# Substitutions in a nanobody designed against a bacterial YokE-like PH domain-containing protein

An asparagine on a β-strand marked the binding site on the target, a bacterial YokE-like PH domain-containing protein. Both CDR2 and CDR3 of the starting nanobody (VHH) reached this residue, and the surrounding surface included three consecutive leucines, a phenylalanine and two acidic side chains. All structures and effects on binding described here were computed, not measured.

Target sequence: MKTLEAIQAEIKALGDVDLFGTKKEVNCLPEIMKDSEHILYLTSGLMDGTTWLIVCTEERIILLDKGMFFGMKQTEMSLDKINSISYNKGLLLGSIEIWHGGARMIIENCTKESVKPFVDAVNNAIENRKTRSSEANVQKAVQNGSSTIDIADQLERLISMVEKGFLSQEEFETQKQKLLNS

Starting nanobody: QLQLVESGGGLVQPGGSLRLSCEASGFTFSSNTMGWYRQAPGKQRELVAFILSYGRAAYADSVKGRFTISRDNAKNTVYLQMNSLRPEDTAIYYCAKTREEGSSEPGEENAYWGKGTPVTVSS

Here is the predicted structure of the unmutated complex.
Amino acid sequence: MKTLEAIQAEIKALGDVDLFGTKKEVNCLPEIMKDSEHILYLTSGLMDGTTWLIVCTEERIILLDKGMFFGMKQTEMSLDKINSISYNKGLLLGSIEIWHGGARMIIENCTKESVKPFVDAVNNAIENRKTRSSEANVQKAVQNGSSTIDIADQLERLISMVEKGFLSQEEFETQKQKLLNS
Amino acid sequence: QLQLVESGGGLVQPGGSLRLSCEASGFTFSSNTMGWYRQAPGKQRELVAFILSYGRAAYADSVKGRFTISRDNAKNTVYLQMNSLRPEDTAIYYCAKTREEGSSEPGEENAYWGKGTPVTVSS
Repeated sequence: MKTLEAIQAEIKALGDVDLFGTKKEVNCLPEIMKDSEHILYLTSGLMDGTTWLIVCTEERIILLDKGMFFGMKQTEMSLDKINSISYNKGLLLGSIEIWHGGARMIIENCTKESVKPFVDAVNNAIENRKTRSSEANVQKAVQNGSSTIDIADQLERLISMVEKGFLSQEEFETQKQKLLNS
Repeated sequence: QLQLVESGGGLVQPGGSLRLSCEASGFTFSSNTMGWYRQAPGKQRELVAFILSYGRAAYADSVKGRFTISRDNAKNTVYLQMNSLRPEDTAIYYCAKTREEGSSEPGEENAYWGKGTPVTVSS
């Protein structure tokens, strides 16, 4: 379980982030985040008439609203379930729009300075998950004798095919030139 | 009926402070976004800061860190605390209310403006 001090250090490292009205929610993050999760970005916004803390991690978007008298509302969106994310900027504030599982969520009244970094953090986290998934599939393929997408790995695959007798040396040189010239 | 009355302007030296007030009447103050705008001679009116009905504030980059907007819903009053004033802050300062009730950022057209209070920052 992460400590509150670790969480606060991660937030401080992000610079001047907008946490308006969400101090209670930030204090709940140690109980909610996994030890392996990091805050990639976070901000405050209005949703359903109340102020929510919105957090992007490597795995999910966490949304928290801690009421004055009772409990905390918590929801999350797995990054794998996000169809698209976008933002709008107004004069001094902005909004974030998330499409997930066919439903739309709009987070209003974010600072306009926070909306692009938040959306970028989500898009980068989604891309990183795709890369990790591709690397896992490549690791399985390598264990079964297959090569990867990278040029160096593609060359190793071509060499393996020559060694196994699937390519001639002439065919290898032709494919090597195509790979190096593309 | 609907009125916005600004006060607190004046002459101040660079680095000084002023606190502007705007008393509102004729509408449901607690449900509206309130803002401060300013207009320097020969320039267009510009947004300085606004405060949403639930207390969230936003500031133009030129005043961020130096100015603080606040509201007192019991007194139907919005304030602008101006610190570290510079000659570039010289302008007529206008209180404004949004066209519609709500917790939305003000649009380019506000419903109502005060008469303004002049602020001069000069040595």

Residues are numbered sequentially along each chain, not by an antibody scheme. All substitutions were in the binder, and each design was made from and compared with the baseline, the best design up to that point.

Design 1. R56K+G107T altered both contacting loops. In CDR2, binder Arg56 had formed a salt bridge with target Asp18, rested against target Phe20 and hydrogen-bonded to the backbone of target Asn109; in CDR3, Gly107 had made no lasting contact. The predicted effect was positive, and the design became the baseline. Binder Lys56 kept all three interactions, as suits another long, positively charged side chain. Thr107 found no steady partner, and binder Glu105 lost its packing against target Leu92, so the contacts did not explain the gain.

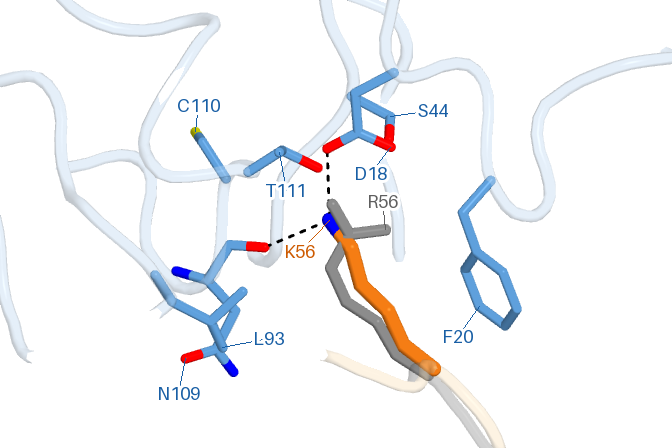
R56K near target Asp18, Phe20 and Asn109, with the old side chain in gray, the new one in orange and target residues in blue. Dashes in these pictures mark polar contacts in a single prediction; the text counts only contacts that most of the models share.

Design 2. A58F+P106L replaced binder Ala58 in CDR2, which lay against target Leu92 and Leu93, and Pro106 in CDR3, which only grazed target Leu91. The pair was favored by the calculation and carried forward. Phe58 retained both leucines and also reached target Asn109 and Thr111, while Leu106 remained peripheral. Binder Thr107 now met target Leu91, and binder Ser104 took over from Ser103 in hydrogen-bonding to target Asn109. Either broader packing or an adjustment of CDR3 could have contributed.

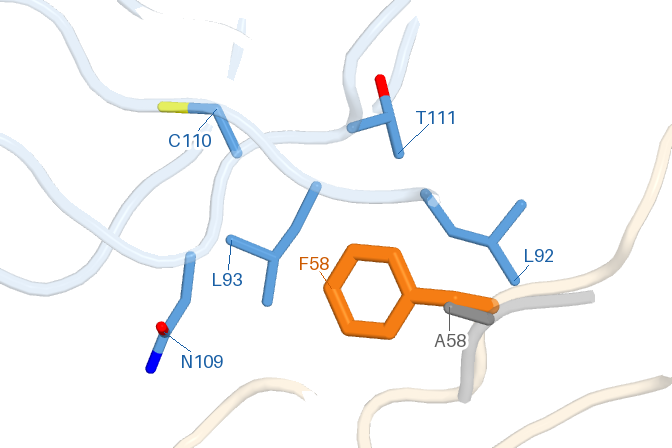
A58F beside target Leu92, Leu93, Asn109 and Thr111.

Design 3. K56N+F58S put small polar residues in place of binder Lys56, the partner of target Asp18, and Phe58, which covered target Leu92 and Leu93. The design came out far behind in the prediction, leaving the baseline unchanged. No reliable binding arrangement emerged. Removing a positive charge and a hydrophobic surface together was a plausible cause.

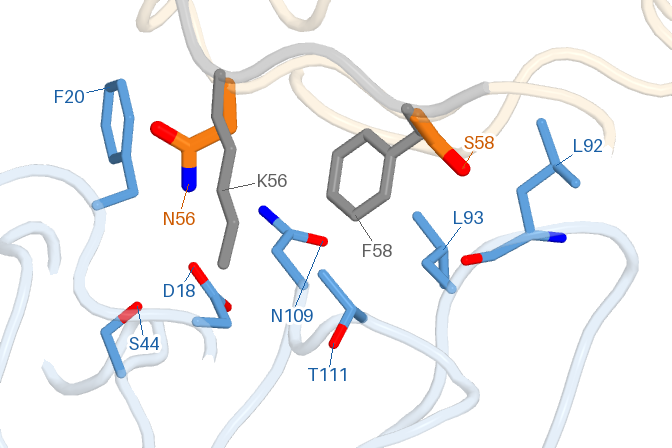
K56N+F58S overlaid on the baseline pose, near target Asp18, Phe20, Leu92 and Leu93.

Design 4. G55M+F58A added a side chain at binder Gly55, which had skimmed target Phe20, and removed the ring that contacted target Leu92, Leu93, Asn109 and Thr111. This design was expected to be a stronger binder and became the baseline. Met55 still only brushed target Phe20, and Ala58 kept just the two leucines. Binder Leu52 gained contact with target Leu93, and the hydrogen bond to target Asn109 returned from binder Ser104 to the Ser103 backbone. A ring at position 58 thus appeared dispensable, although the gain could not be assigned to either substitution.

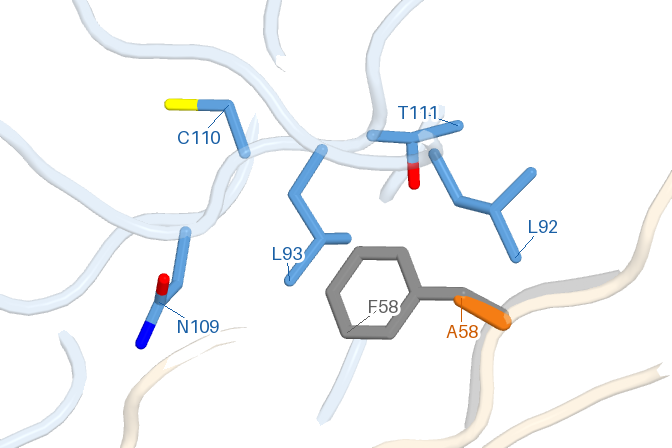
F58A beside target Leu92, Leu93, Asn109 and Thr111.

Design 5. K56A+L106W truncated the lysine that engaged target Asp18, Phe20 and Asn109, and enlarged binder Leu106 at the fringe of target Leu91. The calculation strongly disfavored the pair, which was set aside. The nanobody could not be placed with confidence. Alanine can neither pair with a carboxylate nor donate a side-chain hydrogen bond, which probably mattered, though the bulky tryptophan may have added to the cost.

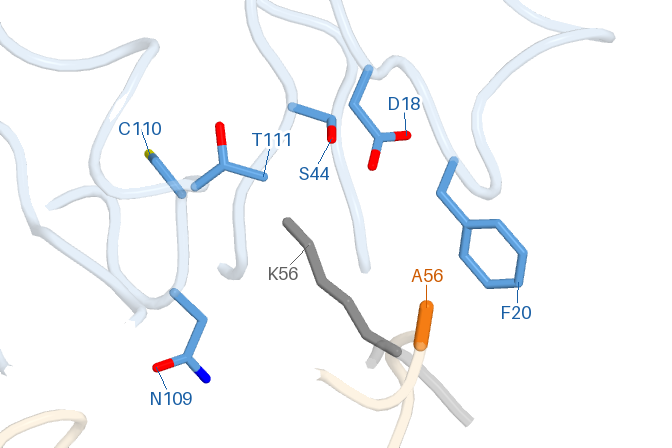
K56A with target Asp18, Phe20 and Asn109.

Design 6. M55Y+K56H changed adjacent CDR2 residues: Met55, in marginal contact with target Phe20, and Lys56, paired with target Asp18. The predicted effect was strongly negative, and the baseline stood. The modelled complex was too uncertain to assign contacts. Histidine is shorter than lysine and mostly uncharged at neutral pH, so it was probably a poor partner for the aspartate.

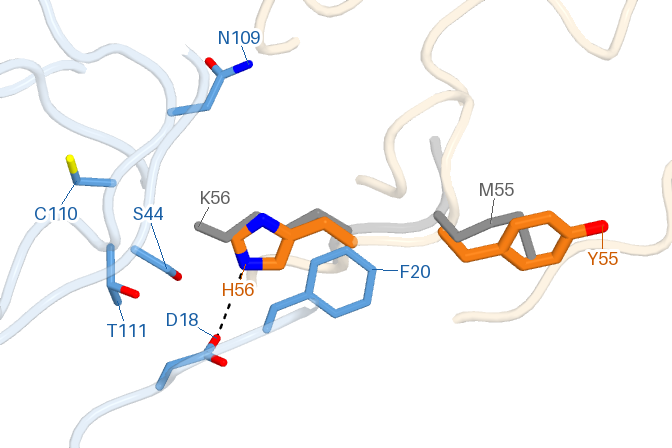
M55Y+K56H near target Asp18, Phe20 and Asn109.

Design 7. K56W+A58I enlarged both the lysine facing target Asp18 and Phe20 and the alanine against target Leu92 and Leu93. The combination was predicted to be very harmful and was not retained. No dependable pose was obtained. Tryptophan offers ample nonpolar surface but no charge, and two larger side chains so close together might also have crowded the interface.

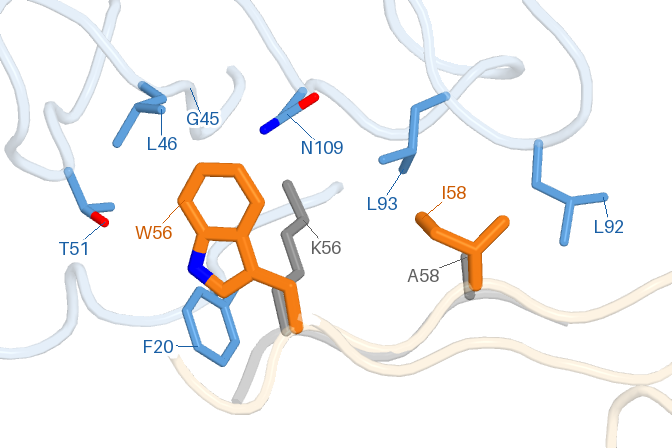
K56W+A58I overlaid on the baseline pose, near target Phe20, Leu46, Leu92 and Leu93.

Design 8. M55Y+E105Q exchanged binder Met55, at the edge of target Phe20, and binder Glu105. The glutamate had lain against target Gly90, Leu91 and Leu93 and hydrogen-bonded to the backbone of target Leu91, Leu92 and Leu93. The design came out behind in the prediction and was dropped. Tyr55 remained marginal, while Gln105 kept only the packing and hydrogen bond with target Leu93. A carboxylate can accept hydrogen bonds from several consecutive backbone NH groups, and the neutral amide probably fitted this turn less well.

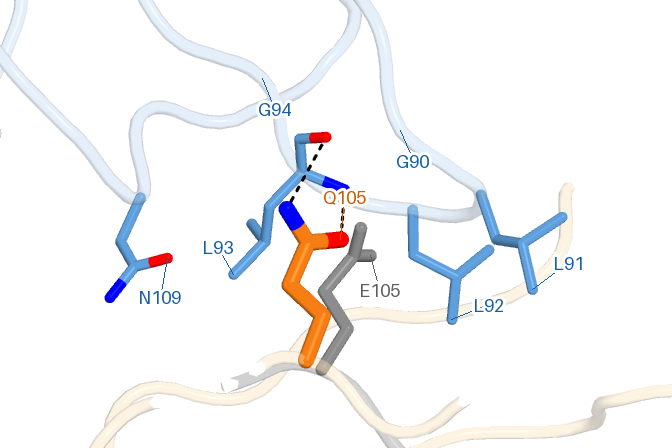
E105Q beside target Gly90, Leu91, Leu92 and Leu93.

Design 9. K56M+S103Y replaced the lysine paired with target Asp18 and the CDR3 serine whose backbone hydrogen-bonded to target Asn109. A much weaker binder was expected, so the baseline was kept. Its placement on the target was unresolved. Methionine approximates the length and flexibility of lysine without the charge, which suggested that shape alone was insufficient at position 56, although the new tyrosine could also have interfered.

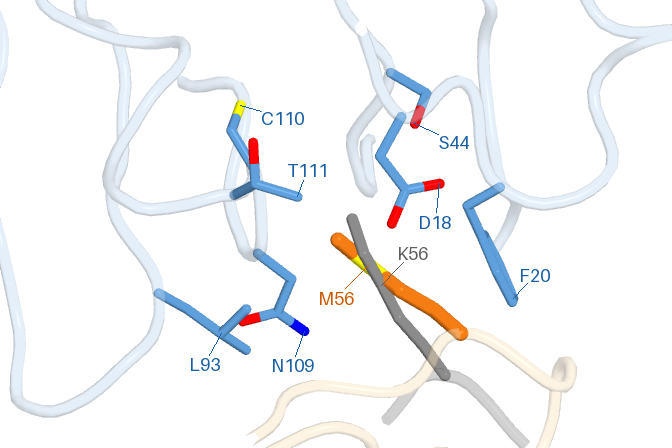
K56M with target Asp18, Phe20 and Asn109.

Design 10. F50N+Y59F altered binder Phe50, which sat against target Leu92 and Leu93, and binder Tyr59, which scarcely reached target Leu92. The predicted effect was negative, and neither substitution was kept. Asn50 contacted only target Leu92, and Phe59 stayed peripheral. Binder Glu105 lost its packing and hydrogen bond with target Leu93, while binder Ser104 replaced Ser103 as a partner of target Asn109. A small polar residue probably covered the leucines poorly, with consequences extending to CDR3.

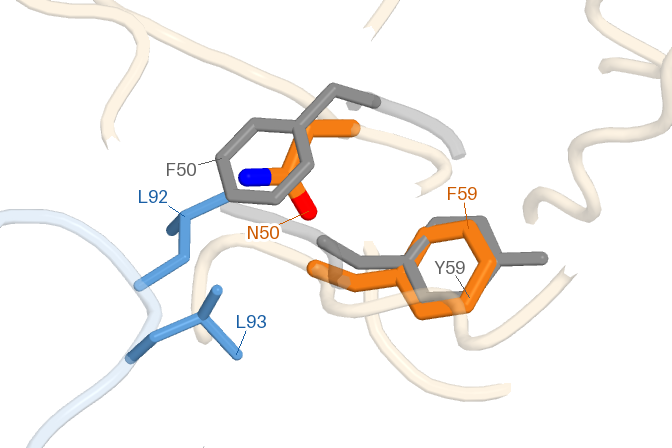
F50N+Y59F beside target Leu92 and Leu93.

Design 11. Y54L+E105L introduced two leucines. Binder Tyr54 had contacted target Phe20 and Leu46 and hydrogen-bonded to target Asn109, while Glu105 had bound the backbone of the target's three consecutive leucines. The design was heavily disfavored by the calculation and discarded. No credible complex was modelled. Leucine side chains cannot form hydrogen bonds, so both loops had probably lost a polar anchor.

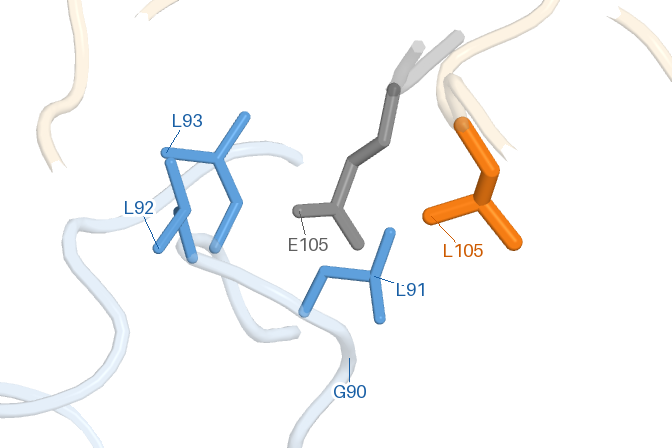
E105L overlaid on the baseline pose, beside target Gly90, Leu91, Leu92 and Leu93.

Design 12. F50L+L52T reduced two CDR2 side chains: Phe50, against target Leu92 and Leu93, and Leu52, against target Leu93 and Asn109. The pair was predicted to be harmful and was not adopted. Leu50 still met both leucines, but Thr52 hardly reached target Leu93. Binder Tyr54 also lost its packing with target Phe20, as did binder Glu105 with target Leu91. The smaller residues seemed to leave a looser interface.

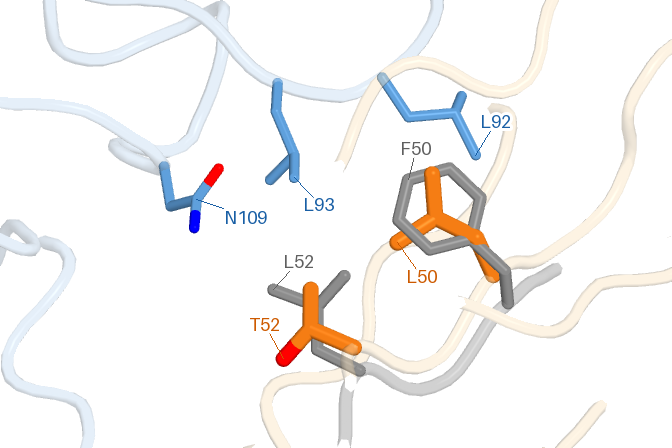
F50L+L52T near target Leu92, Leu93 and Asn109.

Design 13. F50H+S103G changed the phenylalanine over target Leu92 and Leu93 and the serine whose backbone bound target Asn109. The design fell far behind in the prediction, and the baseline remained. His50 and Gly103 preserved those contacts, and binder Glu105 even gained packing against target Leu92, so the contacts did not account for the loss. Burial of a polar ring against leucines, or added CDR3 flexibility from glycine, may have been responsible.

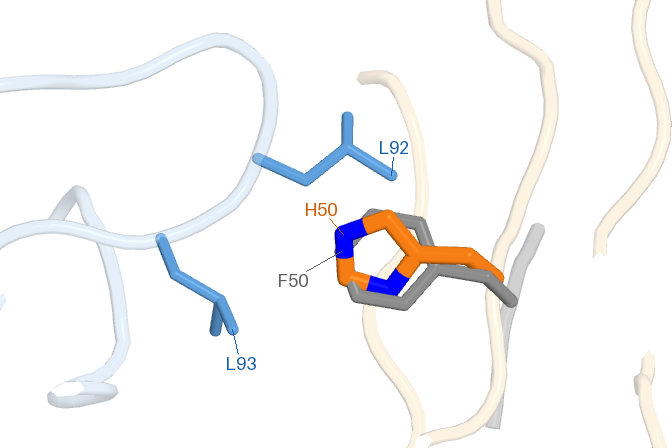
F50H beside target Leu92 and Leu93.

Design 14. M55W+K56H placed aromatic rings at binder Met55, which grazed target Phe20, and Lys56, which engaged target Asp18, Phe20 and Asn109. The predicted effect was large and negative, and the design was not taken further. As in design 6, the binding geometry was uncertain. The shared replacement of lysine by histidine was the simplest explanation, although both designs also carried a large ring at position 55.

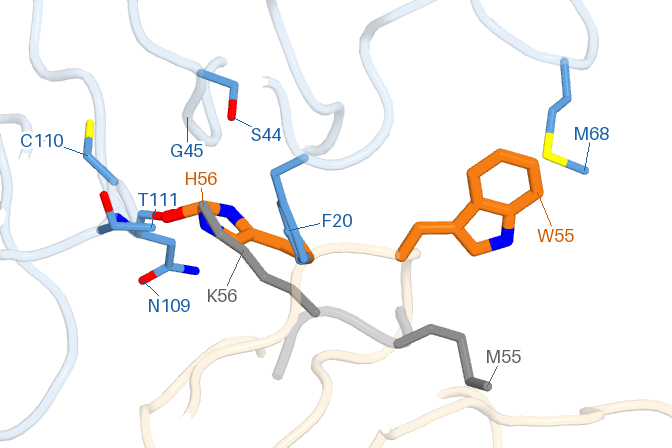
M55W+K56H near target Phe20, Ser44, Met68 and Asn109.

Design 15. Y54M+T107V replaced the tyrosine spanning target Phe20, Leu46 and Asn109 and the threonine against target Leu91. The result was expected to be a far weaker binder and did not displace the baseline. Contacts could not be reliably assigned. Because valine is close to threonine in shape, loss of the tyrosine ring and hydroxyl seemed the likelier cause.

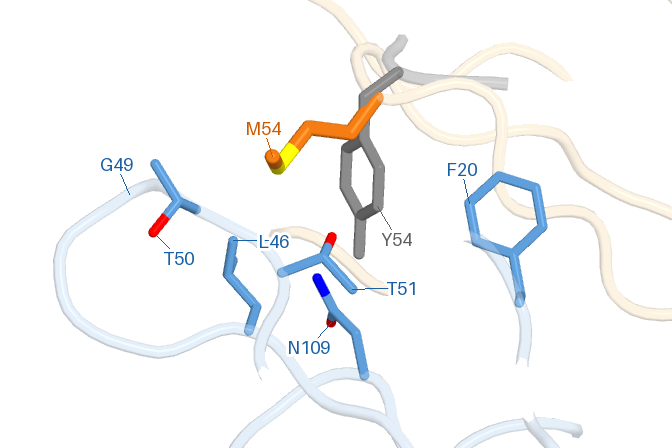
Y54M among target Phe20, Leu46, Thr51 and Asn109.

Design 16. Y54L+L106M changed the same tyrosine, with its packing and its hydrogen bond to target Asn109, along with binder Leu106, which lightly touched target Leu91. The calculation disfavored the design by a wide margin, and it was set aside. Leu54 only skimmed target Phe20 and Leu46 and made no hydrogen bond, while Met106 remained marginal. This suggested that hydrophobicity alone could not replace the reach and polar tip of tyrosine.

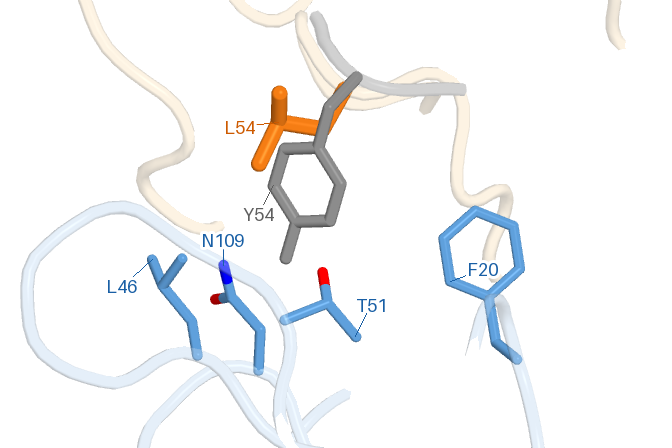
Y54L among target Phe20, Leu46, Thr51 and Asn109.

Design 17. K56Y+A58I replaced the lysine salt-bridged to target Asp18 and the alanine beside target Leu92 and Leu93. The substitutions were predicted to be severely harmful and were not kept. The model gave no trustworthy orientation. Since position 58 had accommodated phenylalanine, the missing charge was a likelier cause than size alone, though a poor fit of branched isoleucine was not excluded.

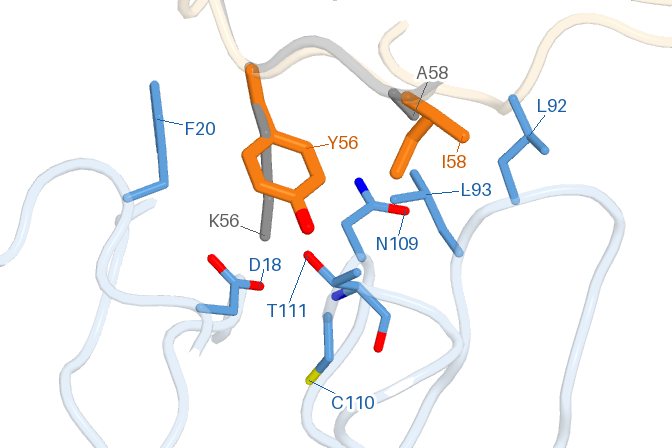
K56Y+A58I overlaid on the baseline pose, near target Asp18, Phe20, Leu92 and Leu93.

Design 18. L52W+Y54H altered two binder neighbors of target Asn109: Leu52, which also met target Leu93, and Tyr54, which also met target Phe20 and Leu46. The design came out far behind the baseline in the prediction. No well-defined complex resulted. Tryptophan may have been too large for its space, and histidine too short to reproduce the tyrosine's contacts.

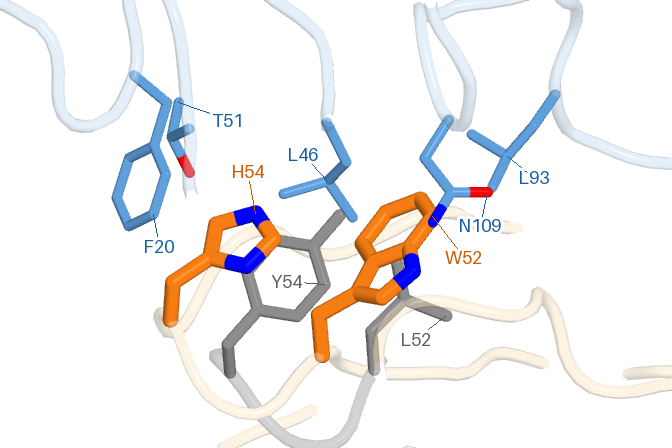
L52W+Y54H near target Phe20, Leu46, Leu93 and Asn109.

Design 4 was the best overall, with a confidently modelled interface, and came out far ahead of the starting nanobody in the prediction. It carried G55M+R56K+P106L+G107T, position 58 having returned to alanine.

Final nanobody: QLQLVESGGGLVQPGGSLRLSCEASGFTFSSNTMGWYRQAPGKQRELVAFILSYMKAAYADSVKGRFTISRDNAKNTVYLQMNSLRPEDTAIYYCAKTREEGSSELTEENAYWGKGTPVTVSS

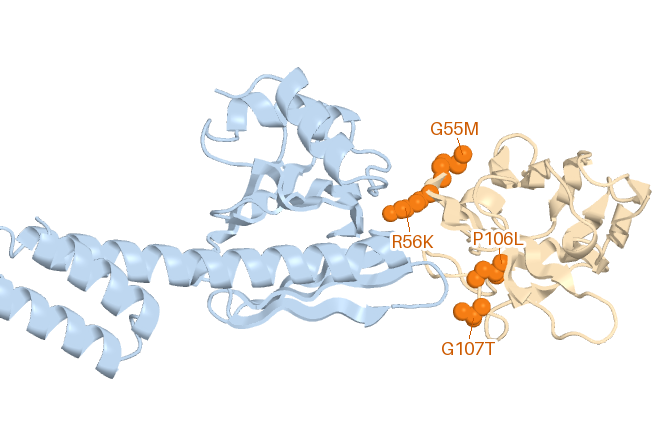
The final complex, with the target in pale blue, the binder in pale orange and side chains that differ from the start as orange spheres.

Because substitutions were made in pairs, the preferences of single positions remained inferences. The predictions most consistently favored a long, positively charged side chain at binder position 56, where lysine or arginine could lie across target Phe20 and reach both target Asp18 and the backbone of target Asn109. They favored tyrosine at 54, joining packing against target Phe20 and Leu46 with a hydrogen bond to target Asn109. Every design lacking either feature fell far behind. At the target's Leu91–Leu93 segment, the preferred binder offered glutamate at 105 for the backbone and hydrophobic cover from Phe50 and Leu52. In the binder framework, Leu47 lay against target Leu91 and Leu92, Lys64 paired with target Glu113, and Asp61 placed a like charge near that glutamate; none of these was varied.

Favored designs held either alanine or phenylalanine at binder position 58 and accepted changes at the peripheral positions 55, 106 and 107. The predictions argued against neutral residues at 56 or 105, aliphatic residues or histidine at 54, smaller or more polar residues at 50, and threonine or tryptophan at 52.